# Substitutions in a minibinder against a DJ-1/PfpI family protein

The target was a DJ-1/PfpI family protein from Pseudomonadota.

Target sequence: MKIQMLVYPGMTLLDLVGPLQTWARWPDGELQFVWKTPGPVPTDAGLSVVATTTFADAWPDPDILFAPGGLDGTFALITDNETIDFLASRGERAAWVTSVCTGAHLLGAAGLLKGYRAATHWYLLDELALFGATPSAERYVIDRNRATGGGVTAGIDFGLALAAEILGEPHARAVQLGMQYSPQPPFQSGTPAEAQPQTVTQVRERFQSNGRDQMLATALTRAAARLSA

Starting binder sequence: SKKYFENTLEKESGDSSSSATAYFKNYRAFLKSLIEATKKFKKEKGDNNTPDEFIDYAKQYAKDLKDKGDPDFLKKEN

In silico complex, binder last:
Amino acid sequence: MKIQMLVYPGMTLLDLVGPLQTWARWPDGELQFVWKTPGPVPTDAGLSVVATTTFADAWPDPDILFAPGGLDGTFALITDNETIDFLASRGERAAWVTSVCTGAHLLGAAGLLKGYRAATHWYLLDELALFGATPSAERYVIDRNRATGGGVTAGIDFGLALAAEILGEPHARAVQLGMQYSPQPPFQSGTPAEAQPQTVTQVRERFQSNGRDQMLATALTRAAARLSA
Amino acid sequence: SKKYFENTLEKESGDSSSSATAYFKNYRAFLKSLIEATKKFKKEKGDNNTPDEFIDYAKQYAKDLKDKGDPDFLKKEN
């Protein structure tokens, strides 16, 4: 089982390691952490991951292609033709095309979500439609061979769901028990519908700060324009 | 040939998305209109267009909504 995970500067670490932890002990599993250059790749969490493989050396036909999300790092990357062309190339041949969070927007920019239902982080859900996707507010979506997890921690749920799809439910249940994945959040604030209105406002303002609204609008406009040409 | 001038002109064309978004200052409203403009552009113009053709179409679509008094463009933010 060939598992190919994109890594890039400023990605959200948990978007990567959530699904990774559900797949890491698959029998006969092989992992590639792919970037433009090998070595340390800074994440948004103050830790670096190590890219093990370049785009040039990456498997042409992975069983799973995976893209993590983020904010500033993701939307700087969404107009980077080298990375988007890599995703398009591998997604054409991958058995499963997958993402968590705004990694779905990277897949969308690569043309891999046209005519598919897809999930992403709640903050940018509607904007998946720019890429011909049908946005879904579900925690994860499996639509044919596209499997997309929602925001951040949904990557664990998504990773277990895909494990069940590929290796069977008995395997996925054993992985879940081994991880002791039985979450008990201390409060109910994980979606805009659950959160207090003032909390939603504060979080939206934080996401929009420092010119990010303009940066996101520009990046998404360029990505949509490139895909529509 | 004036390669510098031609390269500068191509660079400015390639950045037309920045001028579109800056023009409409309400970036969330512009993004909402962009979703609909994308659907209409593909329906009306087909394939084999340039990025600048799409951006020009999207600017005009948003301008038409703004000129009609669309409330999303009259708000500062949603």

All structures and binding changes here were predicted by computation rather than measured.

## p.Phe30Val + p.Ile55Leu

This variant ranked far worse than the starting binder, which remained the reference, the best design so far. Binder Phe30 had grazed target Thr221, and binder Ile55 had rested against target Ala225. Although both replacements were hydrophobic, the variant could not be placed reliably on the target, leaving the cause unclear.

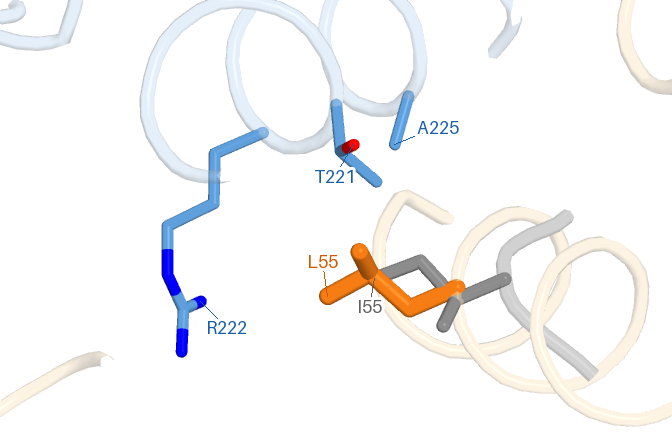
Binder p.Ile55Leu near target Thr221, Arg222 and Ala225, with the old side chain gray, the new one orange and target residues blue. Throughout, dashed lines are the polar contacts of just the one model drawn; the discussion ignores those that don't recur across predictions.

## p.Asn7Phe + p.Arg28Gln

A large predicted gain made this pair the new reference. On the binder's first strand, Asn7 had lacked a steady partner, whereas Phe7 lay against target Ala217, Thr218 and Thr221, whose methyl groups suit an aromatic ring. In the first helix, Gln28 gave up Arg28's salt bridge to target Glu127 and contact with Asp213, but also removed a positive charge near target Arg204.

The binder shifted: its Phe5 reached target Asp213, Gln214 and Ala217, while its Ser17 and Thr21 lost packing contacts. Nonpolar burial and reduced repulsion may both have helped.

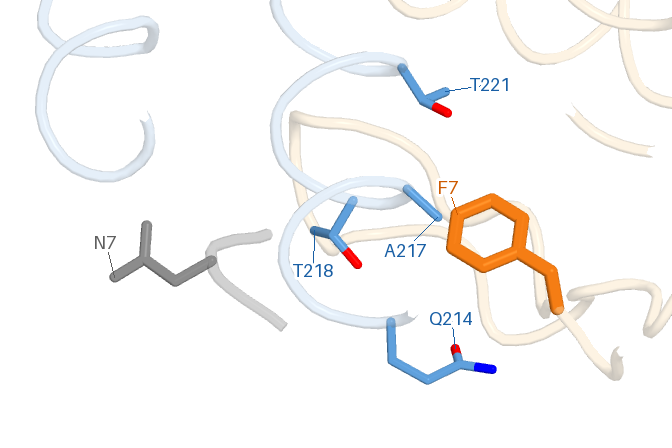
Binder p.Asn7Phe beside target Gln214, Ala217, Thr218 and Thr221, with the old binder laid onto the new pose.

## p.Phe7Asp + p.Lys11Glu

The variant underperformed badly in silico and had no dependable bound arrangement. Binder Asp7 put a carboxylate where a ring had covered target Ala217, Thr218 and Thr221, probably a costly place to bury charge. Binder Glu11 also reversed the charge of a loop residue that had brushed target Arg222.

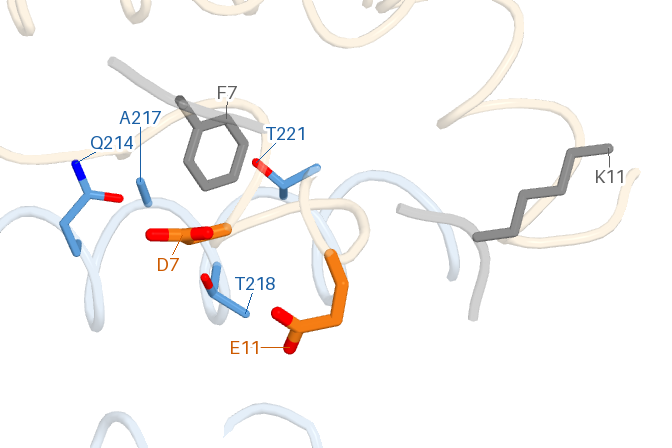
Binder p.Phe7Asp + p.Lys11Glu laid onto the earlier pose, with target Gln214, Ala217, Thr218 and Thr221.

## p.Phe7Asn + p.Ala29Ser

These substitutions ranked far lower than the reference, and no convincing complex emerged. Binder Ala29 had made no lasting target contact, so losing the Phe7 ring was the likelier cause. That suggested even a neutral polar side chain was a poor replacement, although Ser29 could also have weakened the binder's helix.

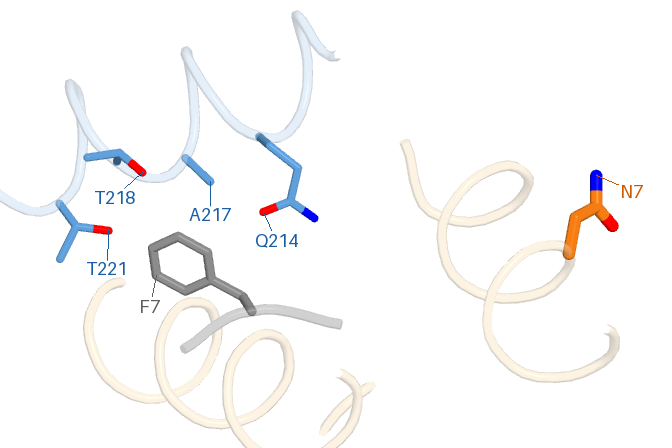
Binder p.Phe7Asn superimposed on the earlier pose, with target Gln214, Ala217, Thr218 and Thr221.

## p.Phe5Arg + p.Tyr27Ala

The result was a large predicted loss. Binder Arg5 formed a salt bridge with target Asp213 in place of Phe5's broader packing. Binder Ala27 still touched Asp213 but lacked Tyr27's hydrogen bond and packing with target Glu127. Elsewhere, binder Leu31 gained contacts while Phe7 and Ile35 lost some. The new interactions apparently could not make up for the missing rings.

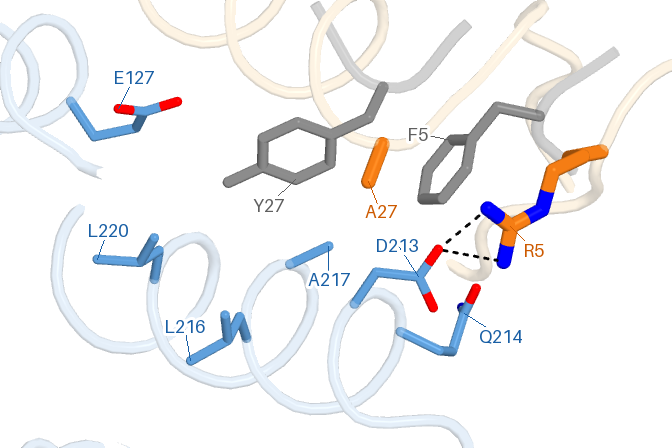
Binder p.Phe5Arg + p.Tyr27Ala with target Glu127, Asp213, Gln214 and Ala217.

## p.Tyr27His + p.Phe54Val

This pair ranked far worse, and its position on the target was uncertain. Binder Tyr27 had spanned target Glu127 and Asp213, while Phe54, in the binder's second helix, had covered target Ala224, Ala225 and Ser228. Both replacements were smaller and may have fallen short of those partners.

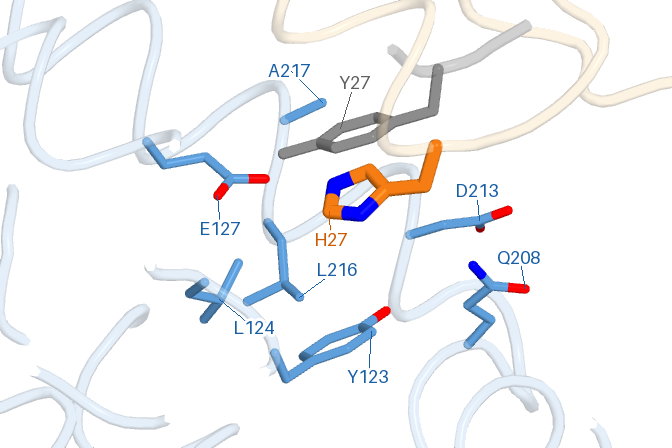
Binder p.Tyr27His among target Tyr123, Leu124, Glu127, Asp213 and Leu216.

## p.Lys11Trp + p.Gly46Gln

The reference outperformed this variant in silico. Binder loop residues Lys11 and Gly46 had only skimmed target Arg222 and Ser228, respectively, and neither replacement found a steady partner. Binder Glu10 gained a backbone hydrogen bond to Arg222, so the contacts did not readily explain the loss. An exposed tryptophan or lost glycine flexibility might have contributed.

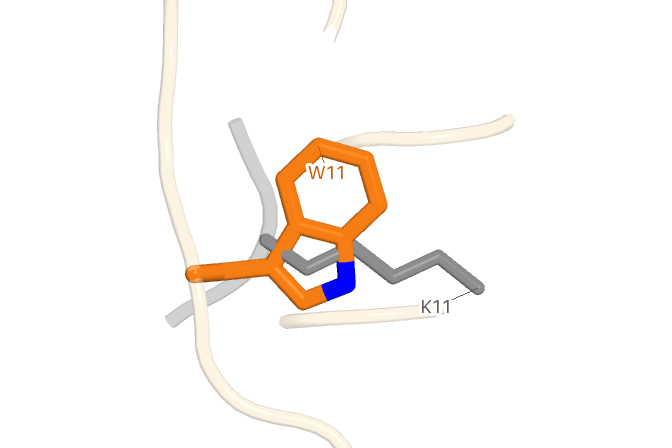
Binder p.Lys11Trp, with no target residue close enough to be drawn.

## p.Glu6Ser + p.Pro51Ile

Together these produced a predicted loss. Binder Ser6 preserved the backbone hydrogen bond to target Gln214. In the second helix, Ile51 contacted target Ala225 and Arg226, where Pro51 had met Ala225 and Ala229, and binder Ile55 lost its contact with Ala225. Proline's compact ring may have seated this helix better.

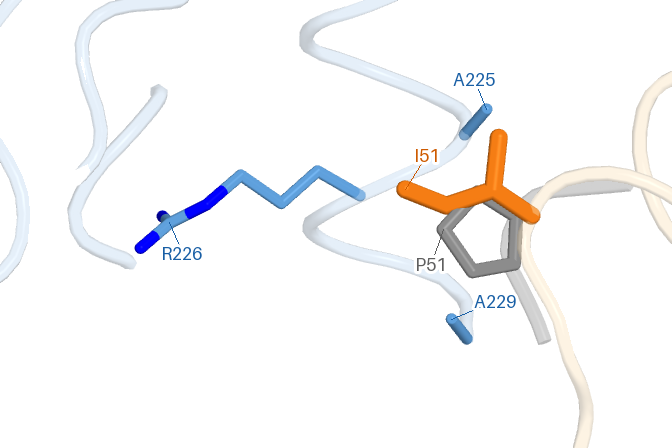
Binder p.Pro51Ile beside target Ala225, Arg226 and Ala229.

## p.Glu6Arg + p.Thr38Val

This variant ranked higher and became the reference. Binder Arg6 kept the backbone hydrogen bond to target Gln214, and Val38, like Thr38, only lightly touched target Leu130, Ala224 and Ser228. Binder Glu10 gained a backbone hydrogen bond to target Arg222, while binder Phe54 lost contact with Ala224.

Exchanging a hydroxyl for a methyl may have suited the largely nonpolar surroundings of position 38, but the contacts gave no clear explanation and neither substitution was tested alone.

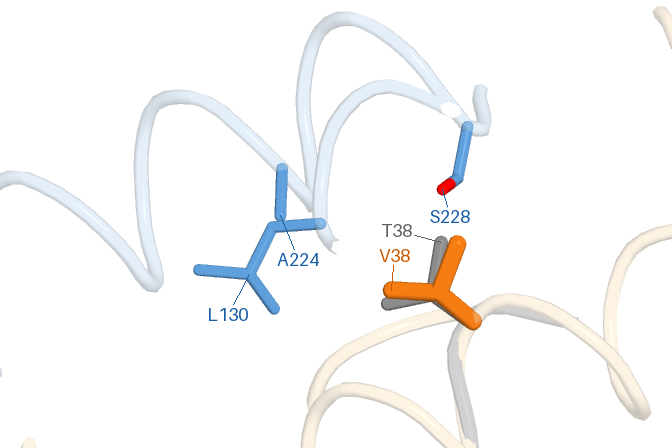
Binder p.Thr38Val near target Leu130, Ala224 and Ser228.

## p.Leu34Ser + p.Phe41Leu

A large predicted loss followed, with no trustworthy placement of the binder. In its first helix, Leu34 had bridged target Leu130 and Thr221, and Phe41 had leaned on target Ser228. Small, polar serine probably left a hydrophobic gap, though removing the ring at position 41 may also have mattered.

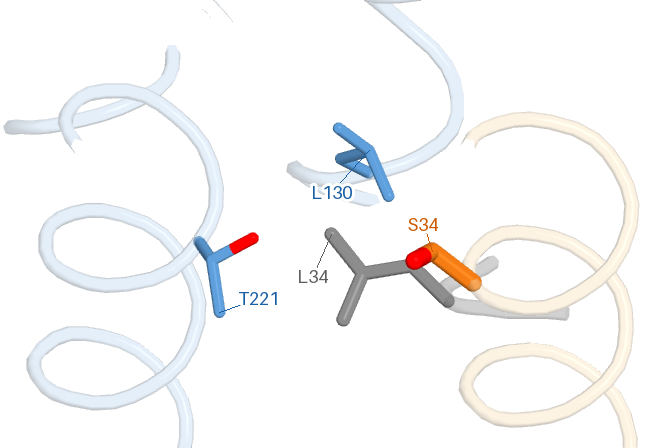
Binder p.Leu34Ser with target Leu130 and Thr221.

## p.Lys11Ser + p.Lys66Ala

The ranking was essentially unchanged, and neither substitution was kept. Binder Ser11 dropped Lys11's marginal contact with target Arg222, and binder Leu9 also stopped packing there. Binder position 66 had no steady target contact before or after. Both lysines seemed to contribute little to predicted binding.

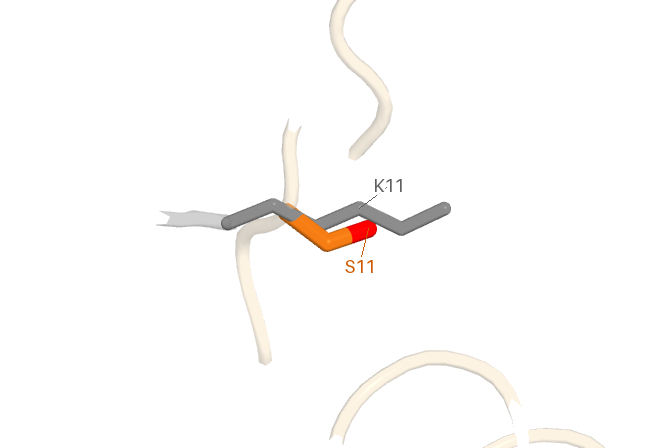
Binder p.Lys11Ser, with no target residue near enough to show.

## p.Ile35Val + p.Val38Glu

This combination ranked far lower. Binder Ile35 had reached target Ala129 and Leu130, but the shorter Val35 retained only Leu130. Binder Glu38 pressed against Leu130 and hydrogen-bonded to target Ser228, while binder Asn49 lost contact with target Ala229. Reduced packing and a charge beside leucine plausibly outweighed the added hydrogen bond.

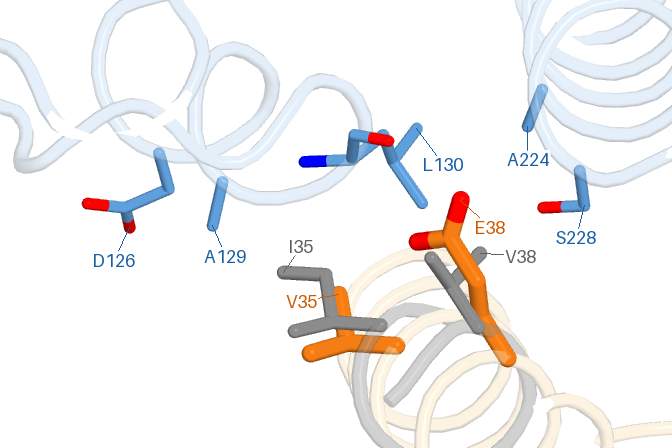
Binder p.Ile35Val + p.Val38Glu with target Ala129, Leu130, Ala224 and Ser228.

## p.Leu34Phe + p.Thr50Lys

In silico, this variant underperformed by a wide margin and yielded no reliable complex. Phenylalanine may have been too bulky for binder Leu34's place against target Leu130 and Thr221. Alongside the serine variant, this hinted that both size and hydrophobicity mattered. However, Lys50 also added charge to a binder loop that had grazed target Ala229.

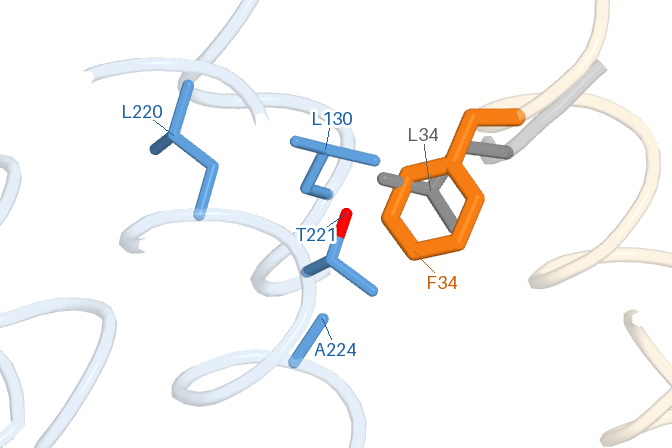
Binder p.Leu34Phe among target Leu130, Leu220, Thr221 and Ala224.

## p.Phe7Asp + p.Glu10Arg

The pair ranked far worse, with its bound geometry unresolved. Binder Asp7 again removed the ring from target Ala217, Thr218 and Thr221, strengthening the inference that this patch disfavored small polar residues. Binder Glu10 had made a backbone hydrogen bond to target Arg222, so Arg10 may also have introduced repulsion.

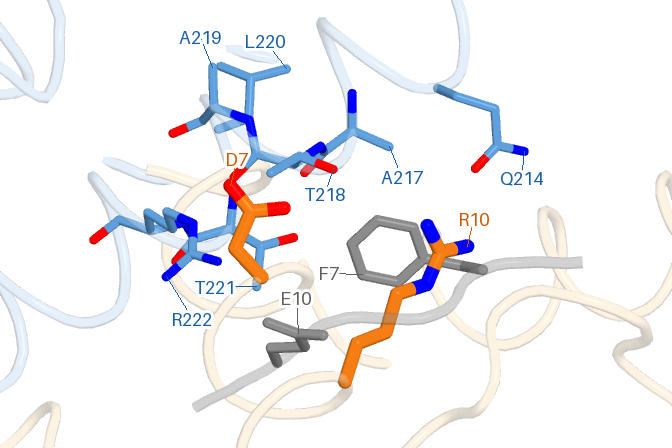
Binder p.Phe7Asp + p.Glu10Arg laid onto the earlier pose, with target Ala217, Thr218, Thr221 and Arg222.

## p.Leu9Gln + p.Phe30Tyr

These substitutions brought a large predicted loss. Binder Leu9 had packed against target Thr221 and Arg222, whereas Gln9 scarcely reached Arg222. Binder Tyr30 kept Phe30's contact with target Ala217 and added hydrogen bonds to that residue's backbone and to Thr221. Meanwhile, binder Phe5 and Phe7 both lost Ala217, and Phe7 also lost target Thr218. The new polar bonds may have come at the expense of more valuable packing.

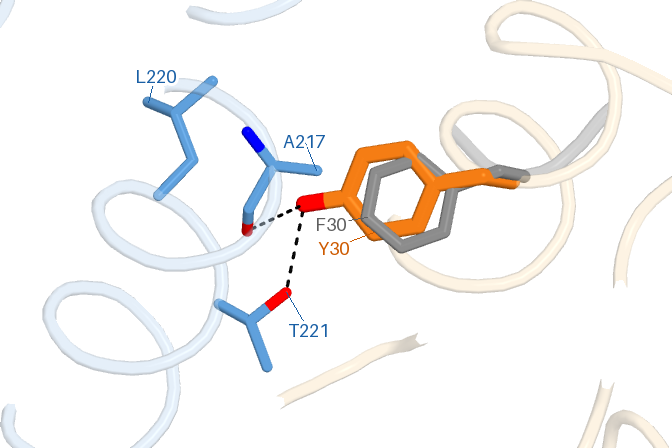
Binder p.Phe30Tyr beside target Ala217, Leu220 and Thr221.

## p.Phe7Tyr + p.Leu9Trp

This variant outperformed the reference in silico and replaced it. Binder Tyr7 retained the packing against target Ala217, Thr218 and Thr221, suggesting that a polar group was acceptable if the ring remained. Binder Trp9 rested on Thr221 but no longer on target Arg222, and binder Glu10 lost its backbone hydrogen bond there. Larger aromatic surfaces may have covered the target helix better, though the contacts alone did not explain the gain.

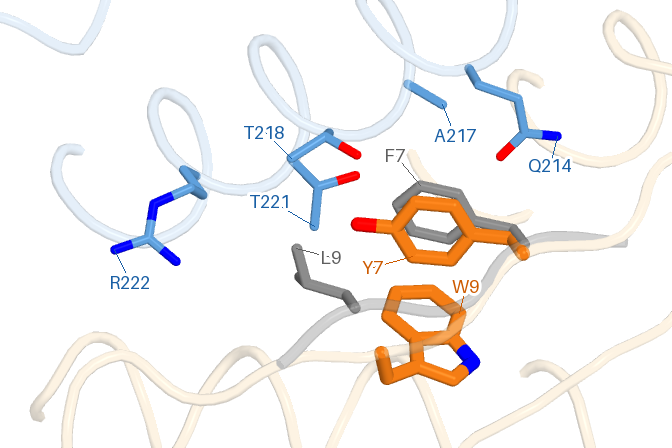
Binder p.Phe7Tyr + p.Leu9Trp with target Ala217, Thr218, Thr221 and Arg222.

## p.Tyr27Gly + p.Gln28Met

The variant ranked far lower and could not be positioned with confidence. Binder Gly27 removed the side chain that had packed against and hydrogen-bonded to target Glu127, and glycine also tends to destabilize helices. Binder Gln28 had only brushed target Asp126, making the tyrosine the likelier cause, although it was never changed alone.

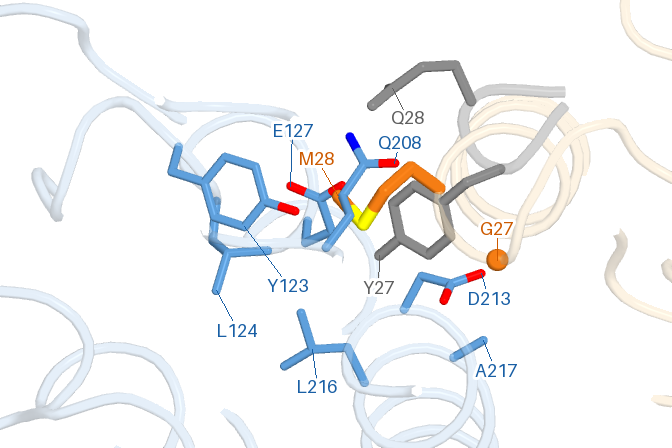
Binder p.Tyr27Gly + p.Gln28Met near target Tyr123, Leu124, Glu127 and Asp213.

## The resulting design and what the target wants

The best design carried p.Glu6Arg + p.Asn7Tyr + p.Leu9Trp + p.Arg28Gln + p.Thr38Val. It ranked far better than the start, and its interface was predicted with confidence.

Final binder sequence: SKKYFRYTWEKESGDSSSSATAYFKNYQAFLKSLIEAVKKFKKEKGDNNTPDEFIDYAKQYAKDLKDKGDPDFLKKEN

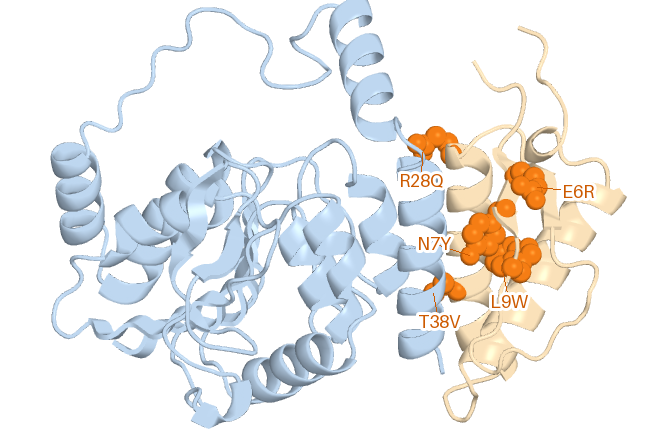
The whole final complex, with the target pale blue, the binder pale orange and side chains that differ from the start as orange spheres.

The predictions favored aromatic coverage of the target helix from Asp213 to Thr221, supplied by binder Phe5, Phe or Tyr at position 7, and Phe30, with a large hydrophobic residue at position 9. Binder position 6 bonded through its backbone and kept that bond with different side chains.

Against target Asp126 to Leu130, they favored binder Tyr27 for its ring and hydrogen bond to Glu127, followed by aliphatic Leu31, Leu34 and Ile35, with Val38 at the margin. Binder Phe41, Asn49, Pro51, Phe54 and Ile55 covered the target's end, from Ala225 to Ala229.

Because substitutions came in pairs, individual preferences remained inferences. The predictions argued against small polar residues at binder position 7, shrinking Tyr27, making Leu34 polar or bulkier, and placing a negative charge at position 38. Variants that gained a hydrogen bond or salt bridge while giving up the packing of binder Phe5, Phe7 or Ile35 ranked far lower.